# Designing a minibinder against a Neisseria phage baseplate assembly protein

How does a binder hold a surface where oily and polar side chains lie side by side? Covering hydrocarbon is generally favorable, but a polar group stripped of water needs a new hydrogen-bonding partner. Our target, a phage baseplate assembly protein from Neisseria (possibly a single domain of it), poses this problem along a largely helical site flanked by loops.

Target sequence: MTDAENGRGQDTLAHIAQSIRNILFTRIGTRLMREEYGSFIPDLIDMPAGHAAIALIHQAAVTALARWKPRITVRRIQADTADLAAGKIKLTLDVTLADGGERTYRIK

Starting binder: SRKERIRYLIEKARKLLVKAIKTLSESDFVELLQILSEIFEGMSDSVLNPLEYNMRAAVQTPNEQVSEAFQEVVEALLEEKEEELEEEEEE

The binder approaches with its third and fourth helices. Helix 3 meets the target's I28, F40, Q59, T63 and R67, while helix 4 runs from the target's V74 past Q59, L56 and A55 to A52 and H51. Each round edits the best design so far and is compared with it. Every structure, and every verdict on whether binding rises, falls or holds, comes from computation rather than experiment.

## Round 1: V47→M and Y53→R

It would seem that V47→M with Y53→R leaves predicted affinity far lower. In helix 3, the binder's V47 only grazes the target's L56, but Y53 lies against the target's I28, F40, T63 and R67 and hydrogen-bonds to R67. Arginine would remove the ring and bring like charges together. The edited complex cannot be modelled reliably, so this remains conjecture. We keep the starting design.

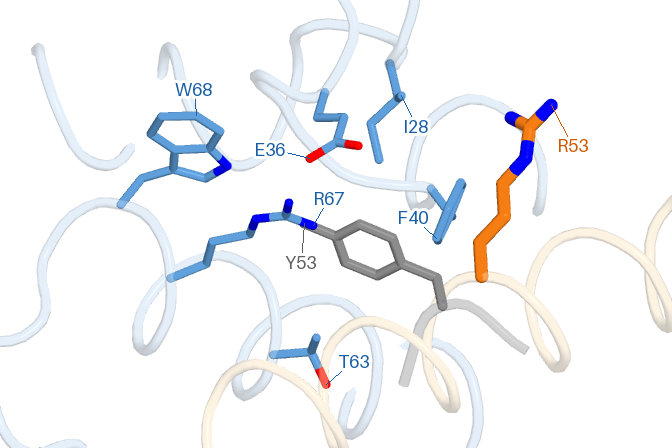
Y53→R near the target's I28, F40, T63 and R67, with the old side chain gray, the new one orange and target residues blue. The close-ups each come from a single predicted structure, whose polar contacts are dashed; some don't hold up in repeat predictions, and the text doesn't count them.

## Round 2: N63→T, E72→L and E79→Y

Were the binder to take on N63→T, E72→L and E79→Y, the predicted result would be a loss of binding. All three positions are peripheral: the loop residue N63 brushes the target's A66, while in helix 4, E72 skirts the target's A55 and H58, and E79 its H51. No dependable placement emerges for the variant, and such light contacts do not explain the loss. The edits are dropped.

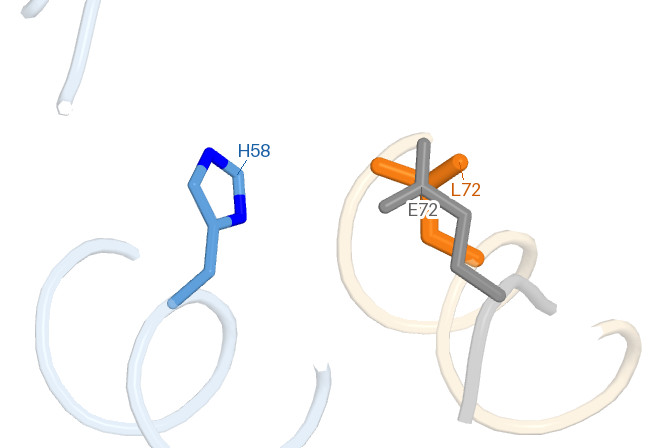
E72→L beside the target's H58.

## Round 3: P50→L, A58→I and E80→D

Against the target, P50→L, A58→I and E80→D make for an essentially unchanged binder in the prediction. In helix 3, P50 meets only the target's F40, whereas leucine also reaches L44, L56 and A60. In helix 4, the shorter D80 loses the hydrogen bond from E80 to the target's A52 backbone. Binder position 58 makes no lasting contact either way. Gain and loss may cancel, and the starting design stays.

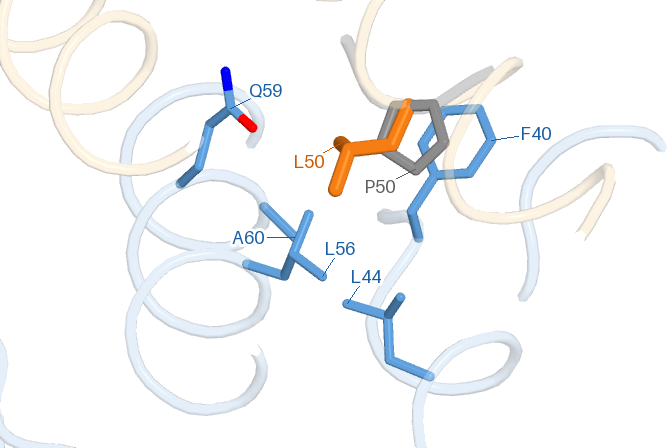
P50→L among the target's F40, L44, L56, Q59 and A60.

## Round 4: P50→L and L51→F

It would seem that P50→L with L51→F leaves computed affinity much lower. The binder's P50 rests on the target's F40, and its neighbor L51 just reaches the target's Q59. Since leucine at 50 was accommodated in round 3, suspicion falls on the ring at 51 or on the pairing, but there is no trustworthy structure to inspect. Neither edit is kept.

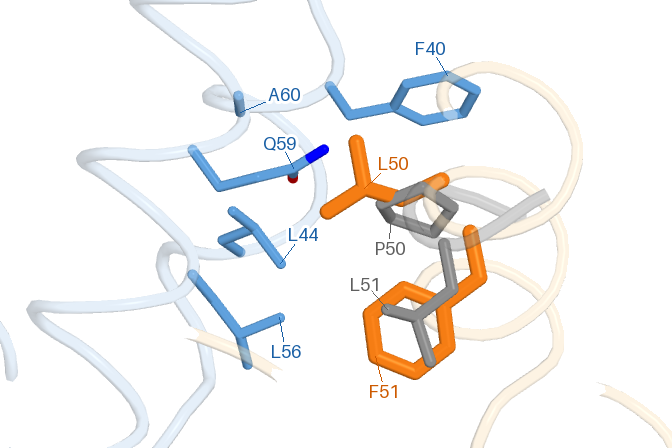
P50→L and L51→F near the target's F40, L44, L56, Q59 and A60.

## Round 5: N54→S and E72→V

Were the binder to take on N54→S and E72→V, we would expect an improvement in binding. In helix 3, N54 hydrogen-bonds to the target's Q59 and T63; serine touches both and keeps the bond to T63. V72 remains marginal, near the target's A55. Elsewhere, the binder's Q65 and V66 settle against the target's V74 and V62, respectively. Perhaps smaller side chains let the helices seat more closely. Both edits enter the best design so far.

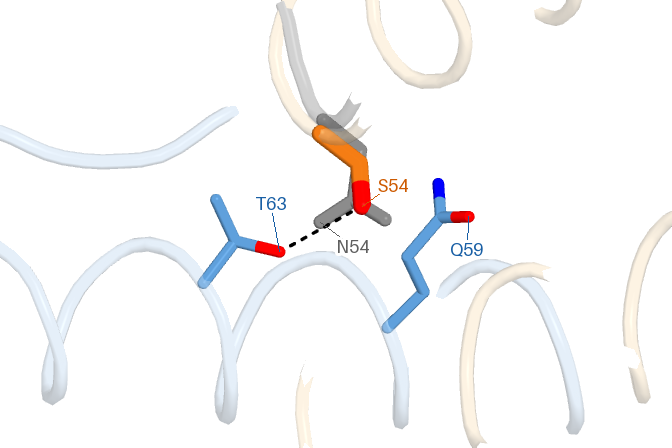
N54→S facing the target's Q59 and T63.

## Round 6: P50→L and Y53→D

Against the target, P50→L with Y53→D makes for a worse binder in the model. L50 again spreads over the hydrophobic patch around the target's F40. D53 forms a salt bridge with the target's R67 but gives up the tyrosine's contacts with I28 and T63. An exposed ion pair may be poor payment for burying a charge's surroundings less well, since water competes for both partners. We discard the pair.

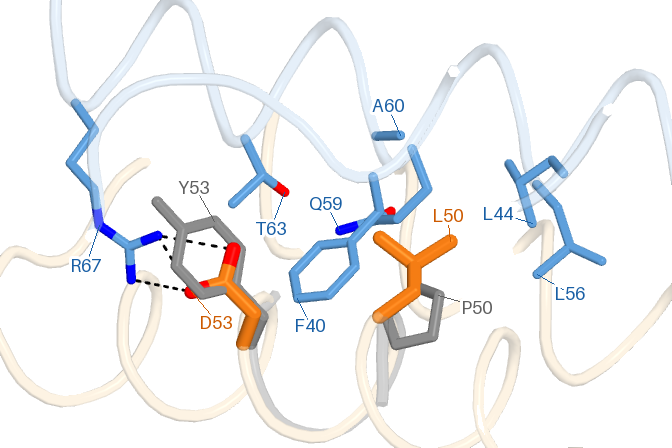
Y53→D and P50→L with the target's F40, L44, L56, T63 and R67.

## Round 7: A57→H, N63→Q and Q65→D

It would seem that A57→H, N63→Q and Q65→D leave modelled affinity lower. In helix 3, H57 reaches the target's T63 and R67, where alanine hardly met T63. Q63 stays at the fringe by the target's A66. In helix 4, D65 touches the target's V62 but loses glutamine's hydrogen bond to the V74 backbone. Aspartate is shorter and cannot donate such a bond, a plausible cause of the loss. Nothing is retained.

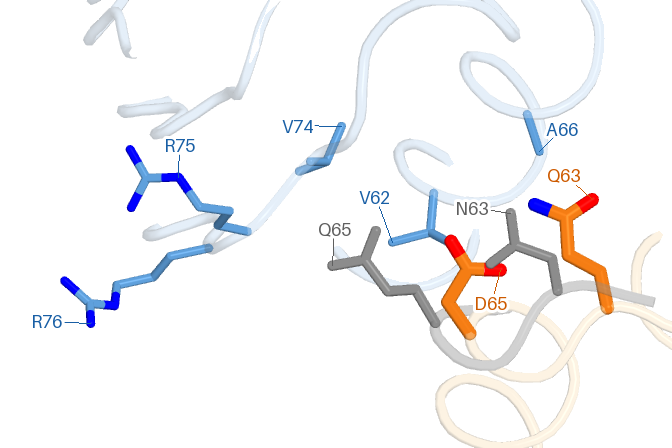
Q65→D and N63→Q near the target's V62, A66 and V74.

## Round 8: K3→A, A57→F and F70→H

Were the binder to take on K3→A, A57→F and F70→H, no real change in binding would be predicted. Position 3, in helix 1, is off the interface. F57 covers the target's T63, A66 and R67, and H70 in helix 4 turns a faint contact with the target's Q59 into a hydrogen bond. However, the binder's S54 loses its bond to T63, possibly offsetting these additions. The round 5 design stands.

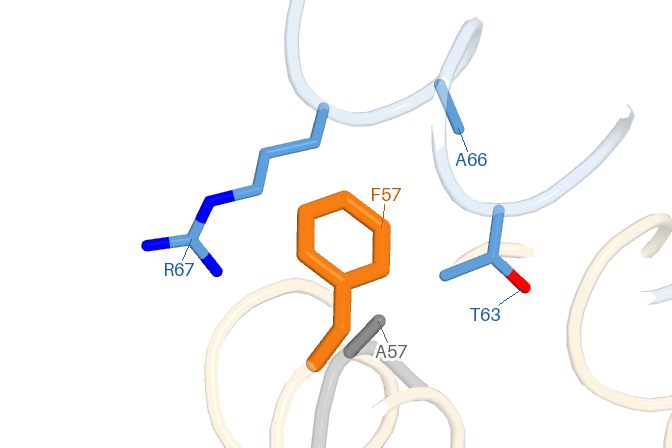
A57→F beside the target's T63, A66 and R67.

## Round 9: S46→M and Y53→I

Against the target, S46→M with Y53→I makes for a far worse binder, by prediction. S46, in helix 3, makes only glancing contact with the target's L44. Isoleucine at 53 is branched and has no hydroxyl, so it may fit poorly where tyrosine lies between the target's F40 and R67. With no credible model of the complex, we cannot apportion blame. Both edits are set aside.

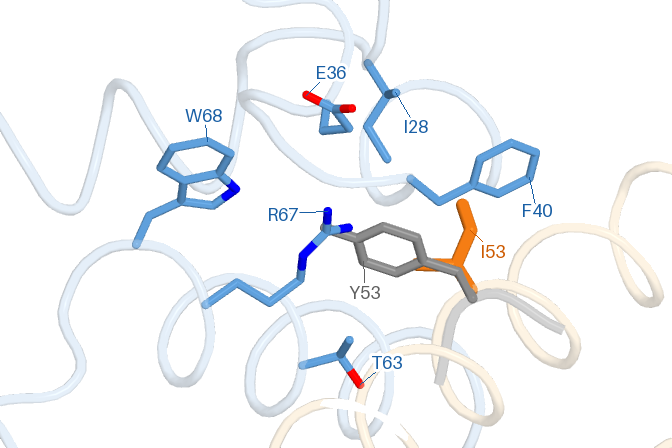
Y53→I near the target's I28, F40, T63 and R67.

## Round 10: P50→L, A57→I and V73→G

It would seem that P50→L, A57→I and V73→G leave predicted affinity higher. L50 extends to the target's L56 and A60, and I57 makes firm contact with its T63. In helix 4, glycine largely surrenders the contacts of V73 with the target's A55, L56 and Q59. The binder's S46 also gains a hydrogen bond to the target's D43 backbone.

Because P50→L has not helped in other company, the combination probably matters: removing bulk at 73 may let the leucine settle. All three edits are carried forward.

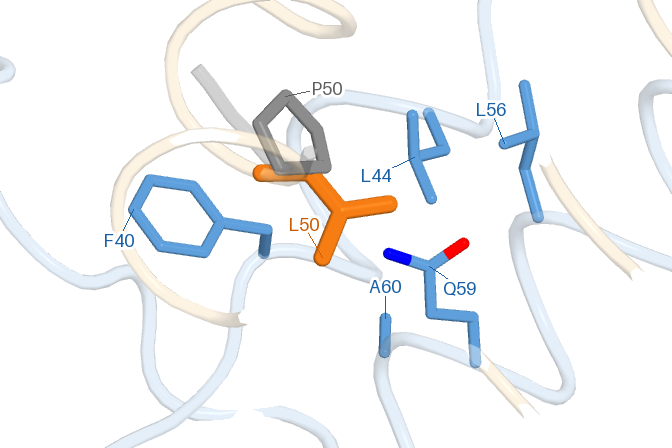
P50→L against the target's F40, L44, L56, Q59 and A60.

## Round 11: L51→A and A69→R

Were the binder to take on L51→A and A69→R, the computed result would be weaker binding. Position 51 remains barely in reach of the target's Q59. In helix 4, A69 sits against the target's Q59 and V62; arginine adds H58 but forms no salt bridge. The binder's S46 loses its backbone bond to the target's D43. A long, charged side chain may be awkward here, or L51 may support the binder's fold. We keep neither edit.

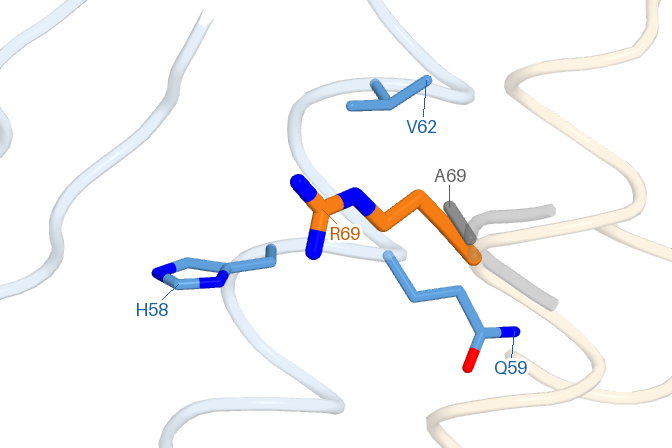
A69→R beside the target's H58, Q59 and V62.

## Round 12: L32→T, Y53→A and L77→M

Against the target, L32→T, Y53→A and L77→M make for a binder predicted to be about as good. Position 32, in helix 2, is away from the site, and M77 in helix 4 preserves leucine's contact with the target's L56. Alanine at 53 gives up the ring's hold on the target's I28, F40 and T63, at surprisingly little net cost. Tyrosine thus appears dispensable in this setting, so the earlier losses may reflect ill-fitting replacements or their accompanying edits. The round 10 design stays.

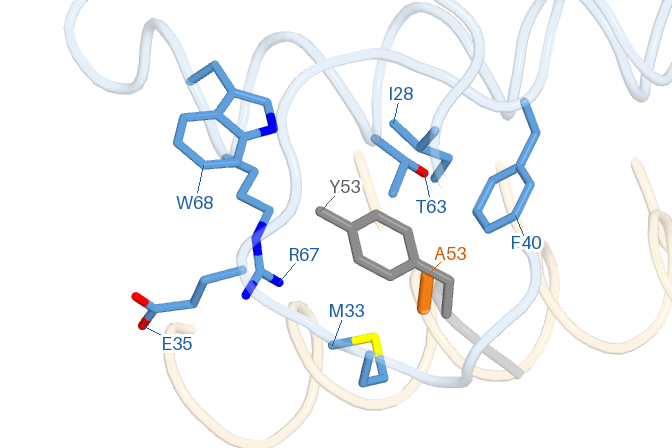
Y53→A near the target's I28, M33, F40 and T63.

## Round 13: L50→P, S54→A and V66→S

It would seem that L50→P, S54→A and V66→S leave modelled affinity far lower. Proline touches the target's F40 and L44 but withdraws from L56, Q59 and A60. A54 has no hydroxyl to maintain the serine's bonds to the target's Q59 and T63. In helix 4, S66 retreats from already light contacts with the target's V62 and T63. Hydrophobic cover and polar pairing vanish together, which may explain the size of the drop. The edits are discarded.

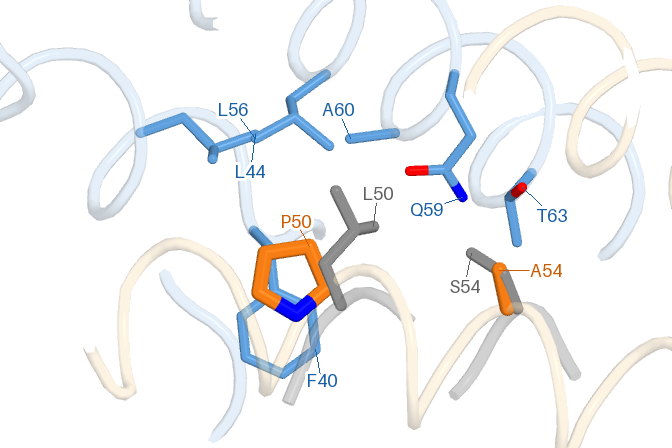
L50→P and S54→A with the target's F40, L56, Q59, A60 and T63.

## Round 14: V66→A and E80→N

Were the binder to take on V66→A and E80→N, we would expect a loss of binding. The binder's position 66 remains only loosely in touch with the target's V62. N80 still lies against the target's A52 but lacks the glutamate's hydrogen bond to its backbone. That bond may matter, although it also disappeared in round 3 without a net penalty, so the valine could matter too. Both original residues stay.

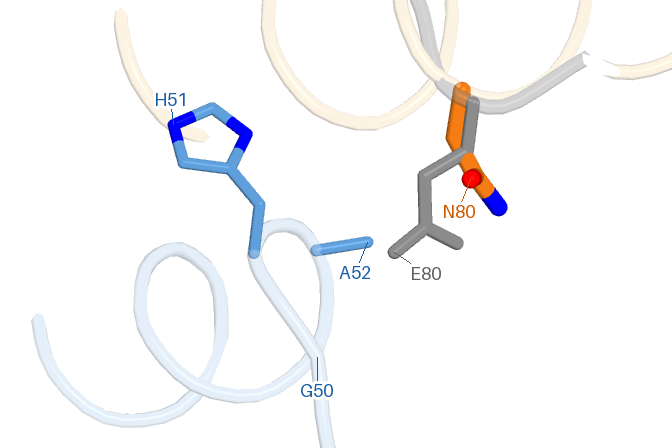
E80→N near the target's G50, H51 and A52.

## Round 15: Q65→F, V66→A and G73→S

Against the target, Q65→F, V66→A and G73→S make for a much worse binder in the calculation. F65 cannot hydrogen-bond to the target's V74 backbone and only skims that residue, while the binder's A66 remains peripheral. S73 gains bonds to the target's Q59 and A55 backbone, yet these do not rescue the design. As in round 7, losing the glutamine is a likely contributor. None of the edits survives.

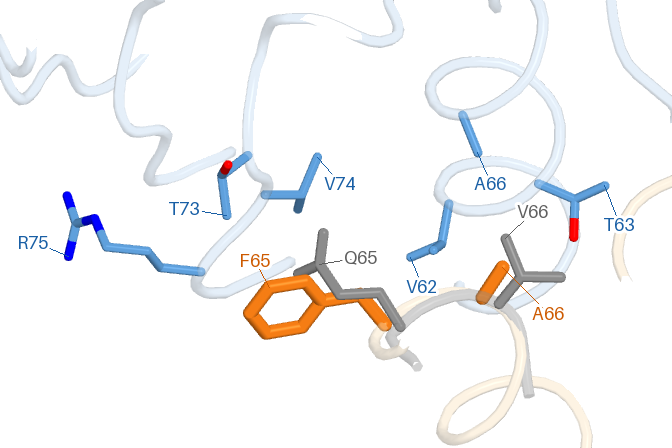
Q65→F and V66→A near the target's V62, T63, A66 and V74.

## Round 16: L50→F, F70→L and E79→Q

It would seem that L50→F, F70→L and E79→Q leave computed affinity higher. F50 keeps the leucine's contacts with the target's F40, L56, Q59 and A60 and adds L44. L70 still rests on the target's Q59, and Q79 remains marginal at H51. The binder's Y53 regains its bond to the target's R67. A broad ring filling the hydrophobic patch is the most apparent explanation, though it is not tested alone. This becomes the best design so far.

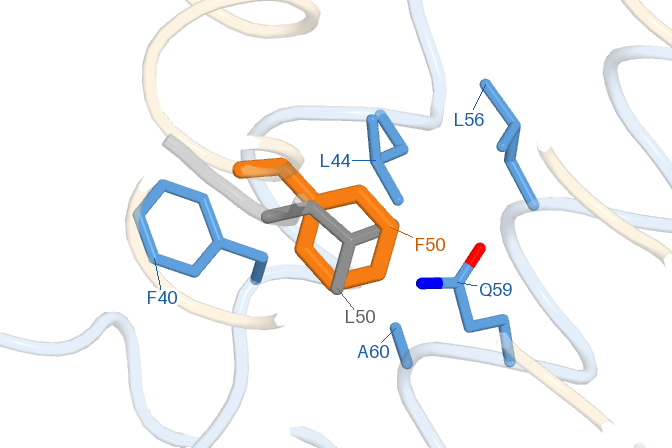
L50→F among the target's F40, L44, L56, Q59 and A60.

## Round 17: Q34→S, F50→L and L51→F

Were the binder to take on Q34→S, F50→L and L51→F, the predicted result would be poorer binding. Position 34, in helix 2, has no stable target contact. Leucine at 50 lets go of the target's L44, while F51 presses on its L56 and Q59. The binder's Y53 also slips off the target's I28. Moving the ring one position along apparently does not reproduce its fit, in keeping with round 4. We retain the round 16 design.

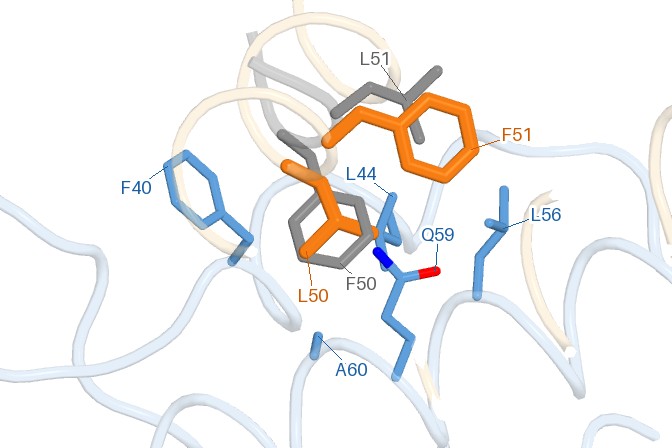
F50→L and L51→F with the target's F40, L44, L56, Q59 and A60.

## Round 18: N49→V, I57→L and A76→Q

Against the target, N49→V, I57→L and A76→Q make for much the same binder, as modelled. In helix 3, V49 touches the target's F40 as asparagine did, but L57 loosens the isoleucine's contact with T63 and R67. In helix 4, Q76 hydrogen-bonds to the target's H51, as the alanine backbone did, and extends contact from A52 to A55. Meanwhile, the binder's F50 loses the target's L56. These changes may balance, and none is adopted.

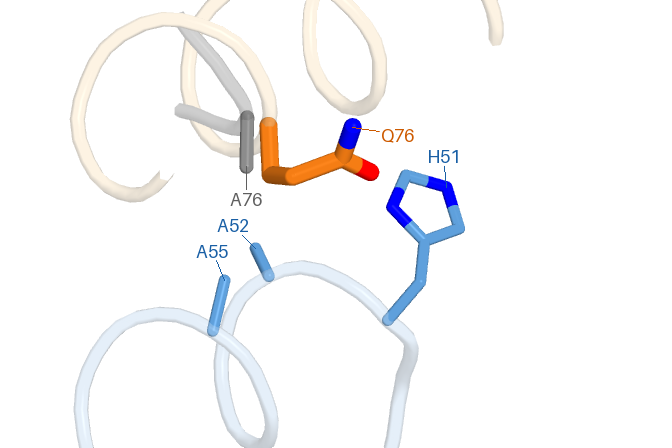
A76→Q beside the target's H51, A52 and A55.

## Round 19: S46→P, F50→P and S54→N

It would seem that S46→P, F50→P and S54→N leave predicted affinity far lower. P46 draws away from the target's D43, and P50 keeps F40 and L44 but abandons L56, Q59 and A60. N54 bonds to both the target's Q59 and T63, where serine held only Q59. The extra bond evidently cannot offset the other changes, which uncover much of the hydrophobic patch and may strain helix 3. The edits are dropped.

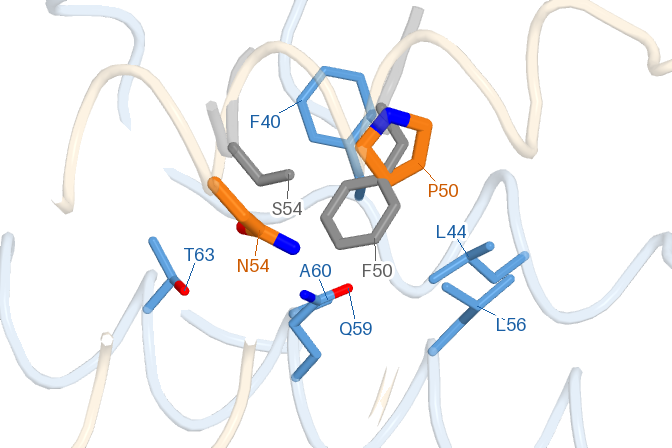
F50→P and S54→N with the target's F40, L44, L56, Q59, A60 and T63.

## What this target wants from a binder

The best design overall comes from round 16 and carries P50→F, N54→S, A57→I, F70→L, E72→V, V73→G and E79→Q. It is predicted to bind far better than the start, with a confidently modelled interface.

Final binder: SRKERIRYLIEKARKLLVKAIKTLSESDFVELLQILSEIFEGMSDSVLNFLEYSMRIAVQTPNEQVSEALQVGVEALLQEKEEELEEEEEE

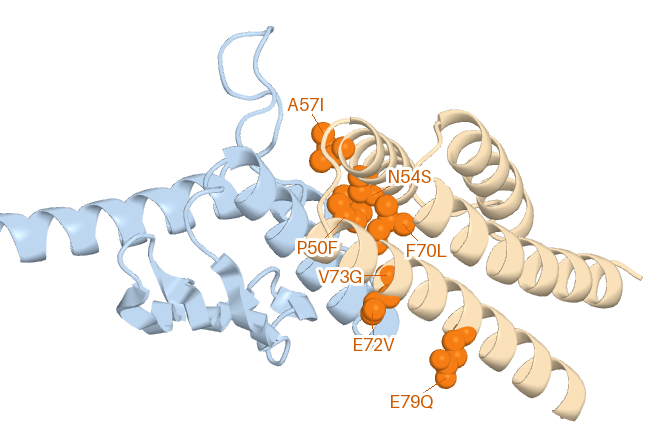
The whole final complex, with the target pale blue, the binder pale orange and side chains that differ from the start as orange spheres.

In helix 3, the predictions favor a large hydrophobic residue at binder position 50, best phenylalanine, over the target's F40, L44, L56 and A60. They favor a small hydrogen-bonding residue at 54, facing the target's Q59 and T63, and isoleucine at 57, against T63 and R67. Tyrosine suits position 53, although alanine is tolerated in one setting.

In helix 4, they favor Q65 for bonding to the target's V74 backbone, valine at 66, small residues at 69 and 73, and leucine at 70 against the target's Q59. A hydrophobic residue at 77 covers the target's L56, and E80 sits by its H51 and A52.

The predictions discourage returning to proline at 50, replacing L51 or Q65, and placing arginine, aspartate or isoleucine at 53. Since every round combines edits, these preferences are inferences. Across them, covering the hydrophobic patch while preserving well-placed polar contacts appears more useful than simply adding hydrogen bonds.